Biochemist: The target is an N-acetyltransferase from Actinomycetota, and the binder is a small designed protein.

Target sequence: MSDQAFVPDDFTVPSHLATPRFRLEPLGPQHNAADHAAWTGSIEHIRATPGFRDRKWPPADGMTLEANLADLERHADDFGRRRGFTYTVLDPATGDVIGCVYIYPSRRTDHDAAVSSWVRADRAELDVPVYEAVTAWLSTHWPFGSITYHPR

Starting binder: MDRRRNNRRKQRILHALVERLKRRYGDRFTFEIIVKVVKIFDREWKEGKYPGPNALEEYVAFFVRLLNQ

Predicted starting complex, target first:
């Protein structure tokens, strides 16, 4: 039996967030090649991003497309089960993958959600804009009272 | 202390503030403006700008003045 739902049963999880400079949509298996290319090309940059410095991912040597697909399938399964919500960040003009946003239950009892995000190295100027947009989005369109999200 | 209760109060006020501003400005109250409102609100909340029972109305008045420039 489930101990506690991450979001209320009547909450409609957003299908996207659109801004002039980037669009978020649920991360799924269809993004595998582009997602893999984006983060494997930016490993040291992502490892230096707030929230990723003490994490195992991204591994310094990368991973196979098959291993990346397994991760994306896990995130998509979590999304469908309302256990965690991962969104890819896309360029609205080209559809290129810019980064990713992860929204999962906080381990802290005084916070509802833990959030992390990264952007590819050659789009580093979008890191603060993504952080600010996601913060506002979670504060106004989601049922969370408090979140953990490493400040920019 | 009541940090969890204060966080829930902050969220209720922010949600009500955003709804009030959406109603007032209609389509002009874009998501880009919401980002700016939340950023300013978070800063002013941390500084204790309107600590009393009329906080929502005071924030509404504050942002109406800011947005009408």
């Amino acid at each position: 039996m489930s101990d506690q739902a991450f979001v209320p049963d009547d909450f409609t999880v957003p299908s996207h967030l659109a801004t002039p400079r980037f669009r978020l949509e649920p991360l799924g298996p269809q993004h595998n090649a582009a997602d893999h290319a984006a983060w494997t090309g930016s490993i040291e940059h992502i490892r230096a991003t707030p929230g990723f410095r003490d994490r195992k991912w991204p591994p310094a040597d990368g991973m196979t497309l098959e291993a990346n697909l397994a991760d994306l399938e896990r995130h998509a399964d979590d999304f469908g089960r309302r256990r965690g919500f991962t969104y890819t960040v896309l360029d609205p003009a080209t559809g290129d993958v810019i980064g990713c946003v992860y929204i999962y239950p906080s381990r802290r009892t005084d916070h509802d959600a833990a959030v992390s995000s990264w952007v590819r190295a050659d789009r580093a100027e979008l890191d603060v804009p993504v952080y600010e947009a996601v913060t506002a989005w979670l504060s106004t369109h989601w049922p969370f009272g408090s979140i953990t999200y490493h400040p920019r | 202390m009541d940090r969890r209760r204060n966080n829930r109060r902050k969220q209720r006020i922010l949600h009500a503030l955003v709804e009030r501003l959406k109603r007032r400005y209609g389509d002009r109250f874009t998501f880009e403006i919401i980002v700016k409102v939340v950023k300013i609100f978070d800063r002013e909340w941390k500084e204790g700008k309107y600590p009393g029972p009329n906080a929502l109305e005071e924030y509404v008045a504050f942002f109406v003045r800011l947005l009408n420039q």

Structural biologist: Every structure and every binding effect we discuss is computed, not measured in a lab.

Biochemist: Start with V38 on the binder's helix 2. Is V38I something I'd regret ordering, binding-wise?

Structural biologist: Probably; binding is predicted to get much worse. V38 rests against A136 on a target helix. With isoleucine there, the model no longer settles on a reliable pose, so the new contacts can't be read. The extra bulk may crowd a surface that suits valine. The starting design remains the running best.

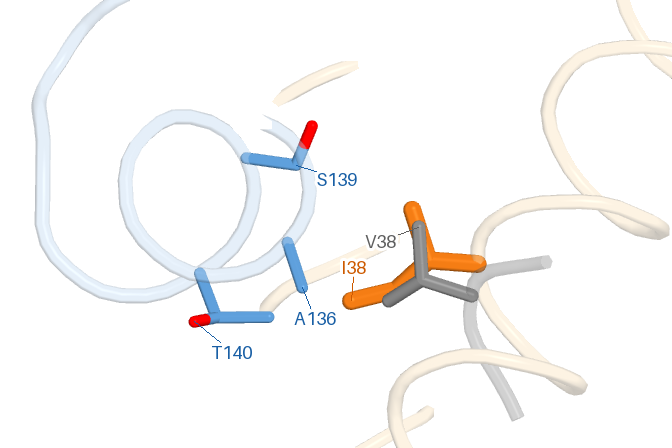
Close-up of V38I, with the old side chain in gray, the new one in orange and target residues A136, S139 and T140 in blue. Throughout, dashed lines are the polar contacts of just the one model drawn; the description keeps to bonds found in a majority of the models.

Biochemist: F31 is also on helix 2. What does F31V do to the binder's affinity for the target?

Structural biologist: Lowers it, by a large predicted margin. The F31 ring sits among the target's L17, T19, A133, W137 and H141, a largely greasy and aromatic pocket. Valine has no ring and much less surface, which probably leaves that pocket poorly filled. The variant's pose is unreliable, and F31 stays.

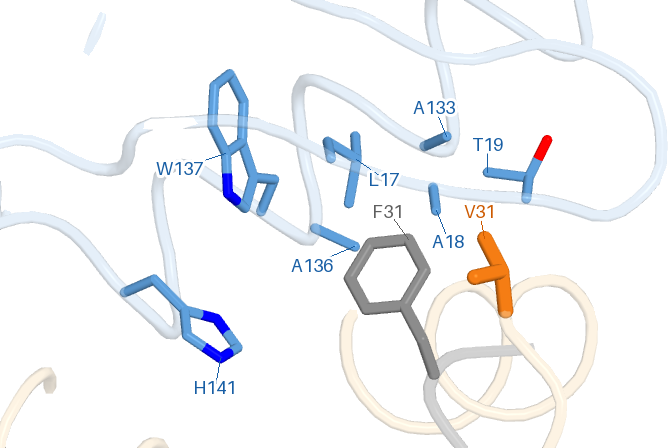
Close-up of F31V, with target residues L17, A18, T19, A133, A136, W137 and H141.

Biochemist: Over to helix 1. If the binder carried H15Q, would its binding to the target get stronger?

Structural biologist: No, it is predicted to weaken instead. The H15 side chain hydrogen-bonds to the backbone of the target's S139 and lies against T140. Q15 only grazes S139, T140 and W142. Glutamine is polar too, but here it doesn't recover the hydrogen bond, which likely accounts for some of the loss. H15 is kept.

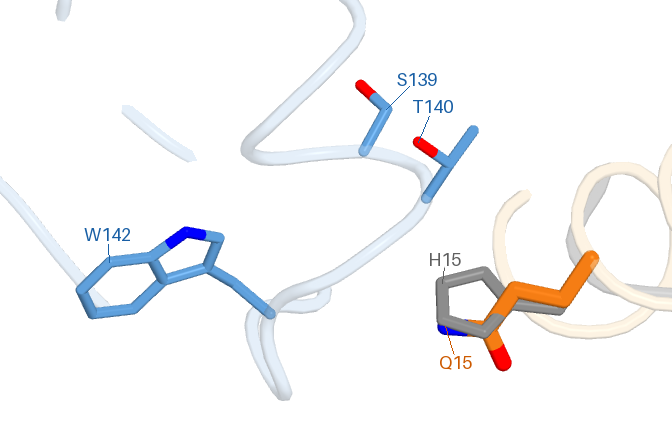
Close-up of H15Q, with target residues S139, T140 and W142.

Biochemist: E32 is next to F31. True or false: relative to the running best, E32Q would favor binding to the target.

Structural biologist: False; it is predicted to disfavor binding, strongly. E32 touches the target's P20, and the glutamine variant has no dependable pose. The mutation removes a negative charge while barely changing size, so the charge may matter, but a contact with a proline doesn't show why. E32 stays.

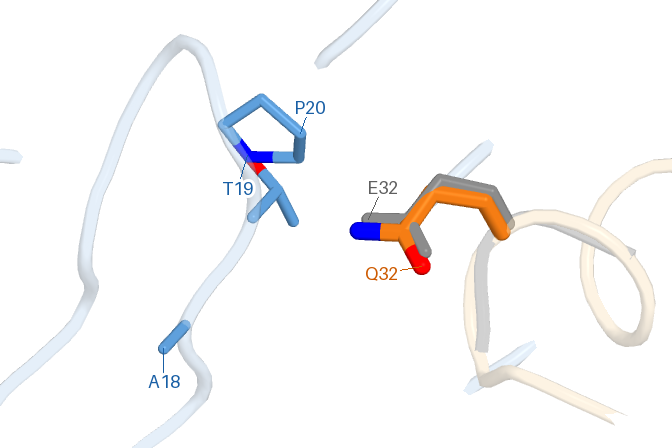
Close-up of E32Q, the variant laid onto the earlier design's pose, with target residues A18, T19 and P20.

Biochemist: Near the start of helix 1 is R4. Is the R4H variant a stronger binder than the running best?

Structural biologist: No, weaker, according to the prediction. The R4 side chain hydrogen-bonds to the backbone of the target's T109 and lies along D110, where its positive charge suits the acid. Histidine is shorter and mostly uncharged, so it probably serves that spot less well. Its own contacts are uncertain, because the pose is. R4 is retained.

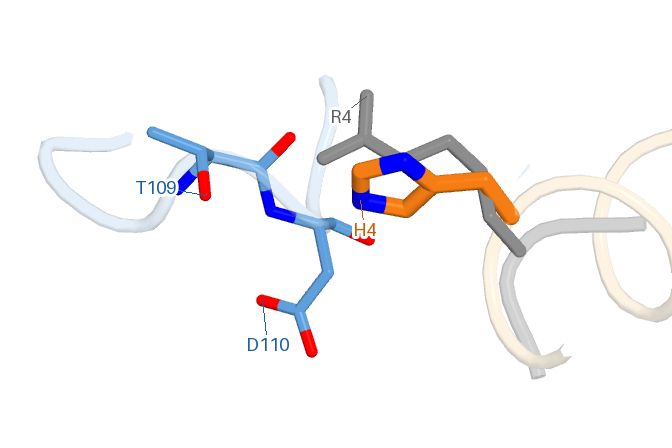
Close-up of R4H, with target residues T109 and D110.

Biochemist: Back to position 32, this time with the charge reversed. Is E32K likely to be harmful to binding?

Structural biologist: Yes, likely harmful, and the predicted drop is large. E32's contact with the target's P20 is again replaced by a pose the model can't place with confidence. Neither the neutral nor the positive replacement is tolerated, which fits a need for the acid, though the contacts don't reveal its role. The running best is still the starting design.

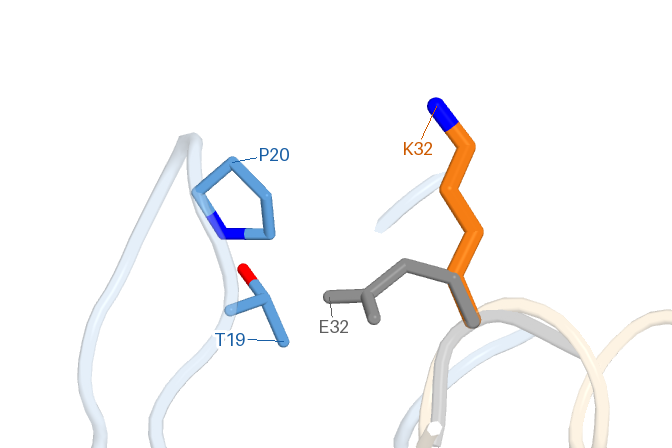
Close-up of E32K, the variant laid onto the earlier design's pose, with target residues T19 and P20.

Biochemist: Q11 is midway along helix 1, and its side chain hydrogen-bonds to the backbone of the target's F144 and G145. Is Q11F something I'd regret ordering, binding-wise?

Structural biologist: No, it is predicted to improve binding. F11 gives up those hydrogen bonds and instead lies against the target's L138, S139, G145, S146 and I147. The gain probably comes from burying a large greasy ring beside L138 and I147. The binder also shifts: R8 now pairs with D110 and H15 rests on S139, while R4 loses its bond to T109 and ends up near the like-charged R108. Q11F is carried forward.

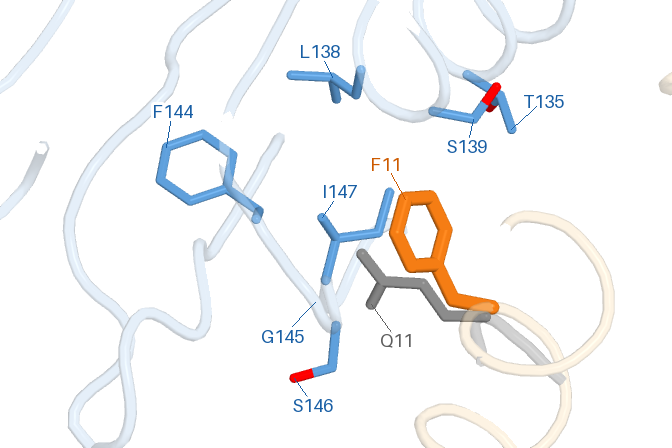
Close-up of Q11F, the old binder laid onto the new pose, with target residues T135, L138, S139, F144, G145, S146 and I147.

Biochemist: With Q11F in place, take I34 on helix 2. What does I34W do to the binder's affinity for the target?

Structural biologist: Lowers it, with a large predicted loss. I34 nestles against the target's A136 and T140, both modest in size. Tryptophan is far bulkier and probably doesn't fit the space between the helices. No trustworthy pose emerges, so I34 stays.

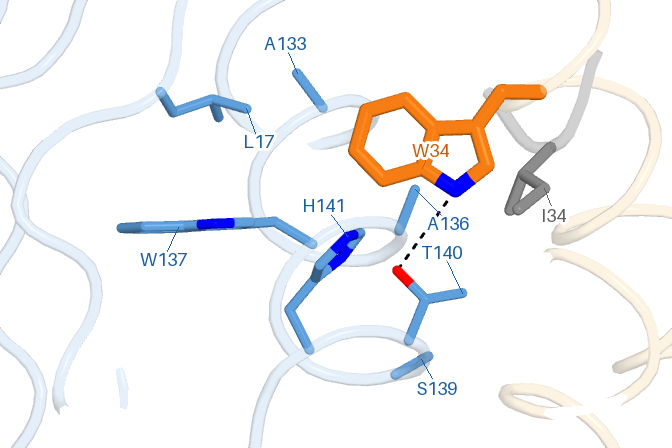
Close-up of I34W, with target residues L17, A133, A136, W137, S139, T140 and H141.

Biochemist: Position 15 again, where the histidine now rests on the target's S139. If the binder carried H15K, would its binding to the target get stronger?

Structural biologist: Yes, it is predicted to get stronger. The K15 side chain hydrogen-bonds to the backbone of the target's F144. Lysine is long and flexible, which may be what lets it reach that loop. H15K joins Q11F in the running best.

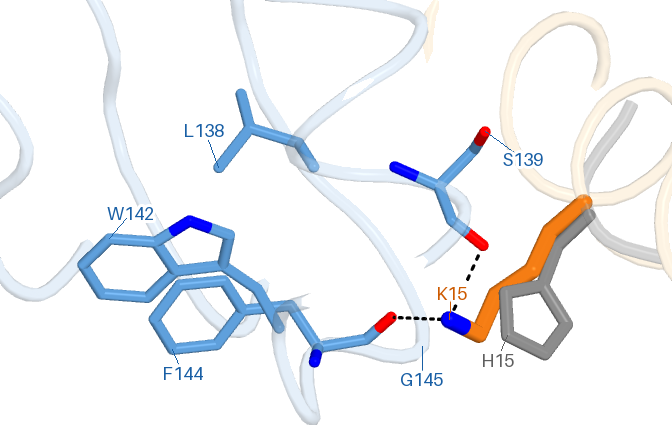
Close-up of H15K, with target residues L138, S139, W142, F144 and G145.

Biochemist: And a very different residue at the same place. True or false: relative to the running best, K15P would favor binding to the target.

Structural biologist: False; it is predicted to disfavor binding, and by a lot. P15 loses the hydrogen bond to F144 and only skims the target's S139 and G145. The pose moves, with R4 leaving R108 and F11 leaving L138 and S139. Proline tends to disrupt helices, which probably explains damage that spreads this far. K15 is kept.

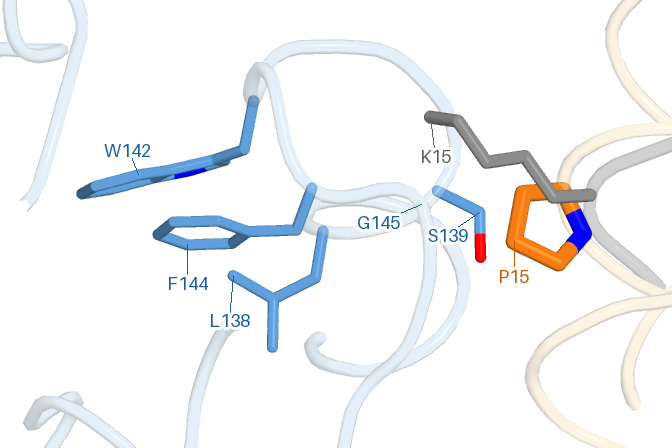
Close-up of K15P, with target residues L138, S139, W142, F144 and G145.

Biochemist: Now a gentler change in the aromatic pocket. Is the F31Y variant a stronger binder than the running best?

Structural biologist: No, equivalent, as far as the prediction can tell. Y31 keeps F31's contacts with the target's L17, A136 and W137, adds H141, and hydrogen-bonds to the backbone of A133 and W137. Keeping the ring seems to preserve the fit, but the contacts don't show why the added bonds bring no benefit. F31 stays.

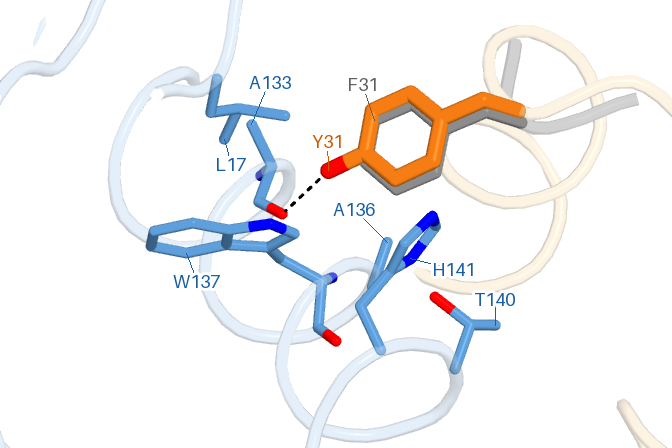
Close-up of F31Y, with target residues L17, A133, A136, W137, T140 and H141.

Biochemist: Back to position 11, trading the ring for a smaller greasy side chain. Is F11L likely to be harmful to binding?

Structural biologist: No, likely neutral, by the prediction. L11 holds on to the target's S139 and G145 but gives up L138, S146 and I147. The binder shifts: K15 touches S139 and hydrogen-bonds to the backbone of W142, and R4 swaps R108 for D110, while R8 leaves H111. Those gains may offset what the smaller side chain loses. F11 is retained.

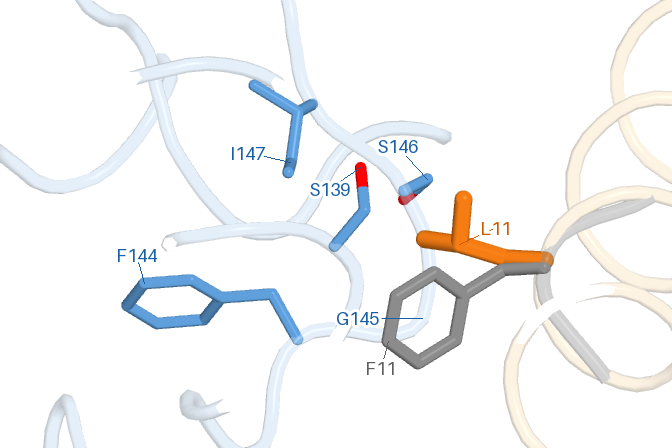
Close-up of F11L, the old binder laid onto the new pose, with target residues S139, F144, G145, S146 and I147.

Biochemist: One turn of helix 1 earlier is N7, which lies against the target's P151. Is N7A something I'd regret ordering, binding-wise?

Structural biologist: No, it is predicted to improve binding, and by a large margin. Yet A7 makes no lasting contact with the target. The one new contact is elsewhere, between L14 and the target's S139, and that seems too little to explain the size of the gain. Alanine does favor helices, so a steadier helix 1 is possible. N7A joins Q11F and H15K.

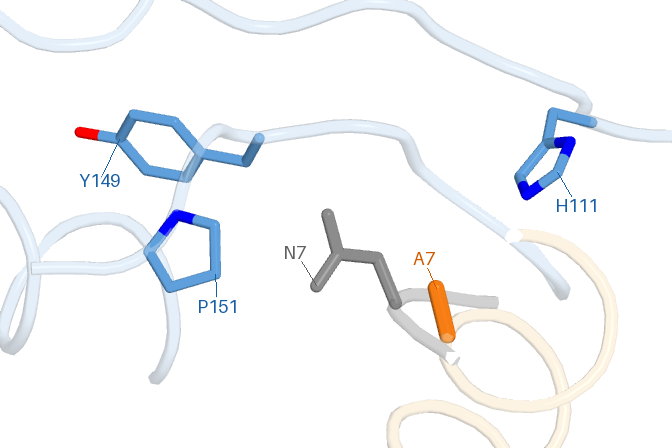
Close-up of N7A, with target residues H111, Y149 and P151.

Biochemist: On that new background, try a larger ring at position 11. What does F11W do to the binder's affinity for the target?

Structural biologist: Lowers it, with a large predicted drop. W11 still meets the target's L138, S139, S146 and I147, and even hydrogen-bonds to the backbone of F144. But it loses G145, and L14 loses S139. Tryptophan's extra size is the likely problem, since most of the contacts survive. F11 stays.

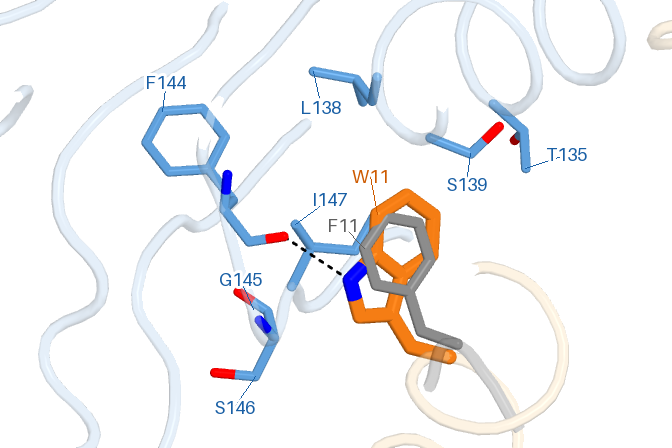
Close-up of F11W, with target residues T135, L138, S139, F144, G145, S146 and I147.

Biochemist: K10, its neighbor, only grazes the target's Y131. If the binder carried K10V, would its binding to the target get stronger?

Structural biologist: No, it is predicted to weaken instead, and severely. V10 has no lasting contact, but K10 had little to lose. The visible changes are elsewhere: L14 leaves the target's S139, and K39 loses its salt bridge with E132. Why a change at position 10 does this isn't clear from the contacts. K10 is kept.

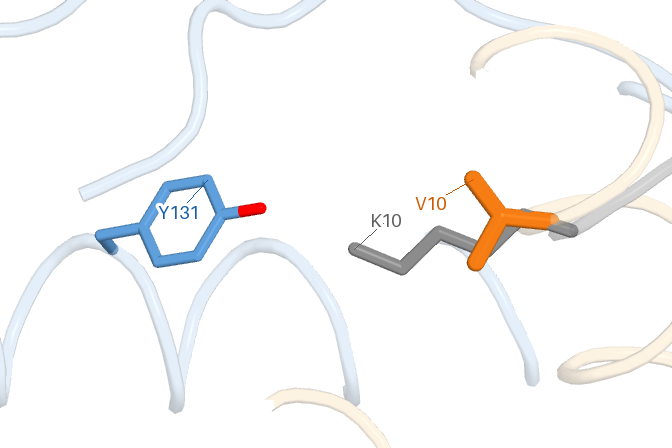
Close-up of K10V, with target residue Y131.

Biochemist: F11L was tested before N7A was in place, so it deserves another look. True or false: relative to the running best, F11L would favor binding to the target.

Structural biologist: False; this time it is predicted to disfavor binding. L11 keeps the target's S139, G145 and S146 but loses L138 and I147. R4 moves from R108 to D110, R8 trades its salt bridge with D110 for one with D112, and K15 hydrogen-bonds to the backbone of W142. Here those changes don't make up for the lost greasy contact, it seems. F11 stays.

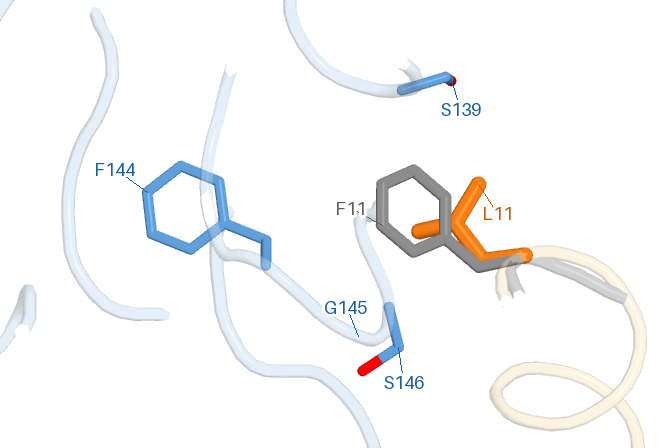
Close-up of F11L on the newer background, the old binder laid onto the new pose, with target residues S139, F144, G145 and S146.

Biochemist: Position 31 once more, now with an acid. Is the F31D variant a stronger binder than the running best?

Structural biologist: No, weaker, and the predicted loss is large. F31 sits against the target's L17, A136 and W137. Aspartate is small and negatively charged, a poor match for such greasy surroundings, and the model finds no convincing pose. F31 is retained.

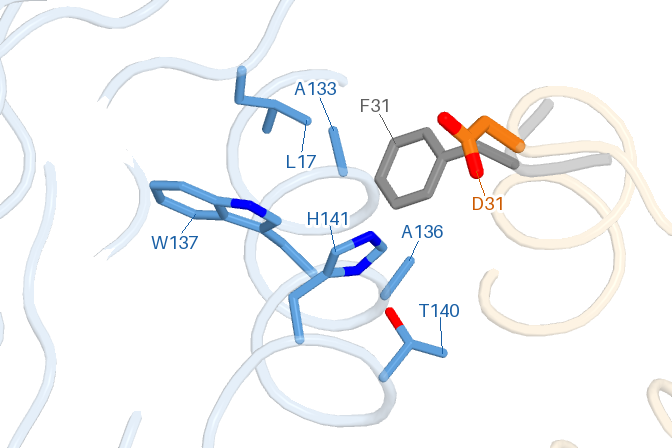
Close-up of F31D, the variant laid onto the earlier design's pose, with target residues L17, A133, A136, W137, T140 and H141.

Biochemist: R4 now lies along the target's R108, positive against positive. Is R4A likely to be harmful to binding?

Structural biologist: No, likely neutral, by the prediction. A4 only brushes the target's R108, D110 and H111. Losing the arginine's contact may be balanced by removing the like-charge clash. With no gain, R4A isn't carried forward.

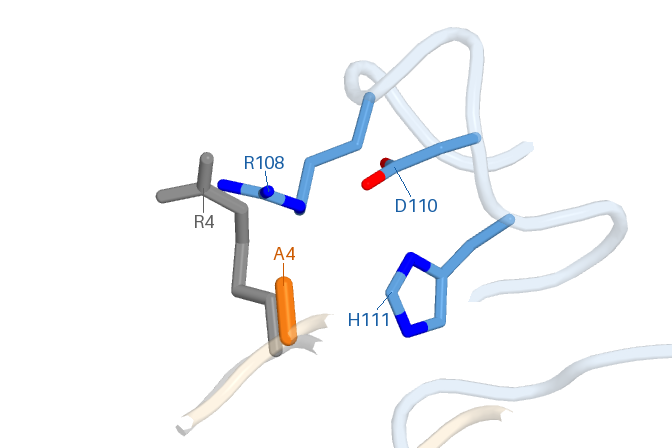
Close-up of R4A, with target residues R108, D110 and H111.

Biochemist: So which design is the overall best?

Structural biologist: The one carrying N7A, Q11F and H15K, which is predicted to bind far better than the starting design.

Overall best binder: MDRRRNARRKFRILKALVERLKRRYGDRFTFEIIVKVVKIFDREWKEGKYPGPNALEEYVAFFVRLLNQ

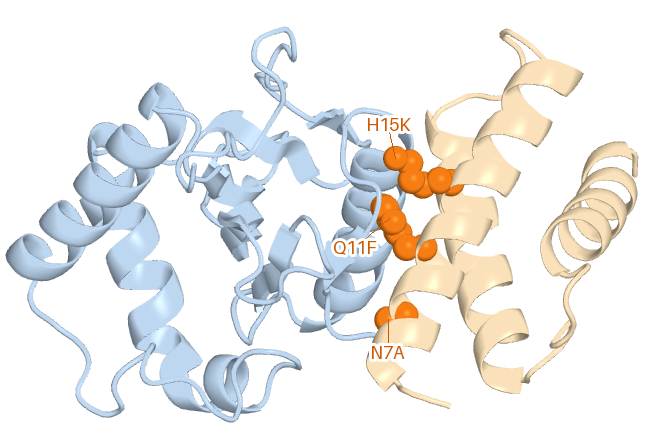
The whole final complex, with the target in pale blue, the binder in pale orange and the side chains that differ from the start as orange spheres.

Biochemist: What does this target want from a binder?

Structural biologist: The predictions favor two helices with different jobs. On helix 1, position 11 wants a phenylalanine against the target's L138 and I147. Leucine is neutral on one background and worse on another, and tryptophan is much worse. Position 15 wants a lysine that can reach the backbone of F144; glutamine fell short of the original histidine, and proline is to be avoided. Position 7 does best with a small alanine, though not through any contact we can see.

Biochemist: And helix 2?

Structural biologist: It wants a snug, greasy face. Position 31 needs an aromatic ring near the target's L17 and W137: phenylalanine and tyrosine are equivalent, while valine and aspartate fail. Isoleucine at 34 and valine at 38 suit the surface around A136, and the bulkier replacements tried there are predicted to cost a lot.

Biochemist: What about the charged positions?

Structural biologist: Keep E32 and K10, even though their contacts don't explain why they matter. R4 depends on context: histidine hurt in the starting design, but alanine is neutral in the final one, where R4 faces R108. R8 pairs with the target's D110 and K39 with its E132. Those two look worth keeping, but neither was mutated, so that rests on contacts alone.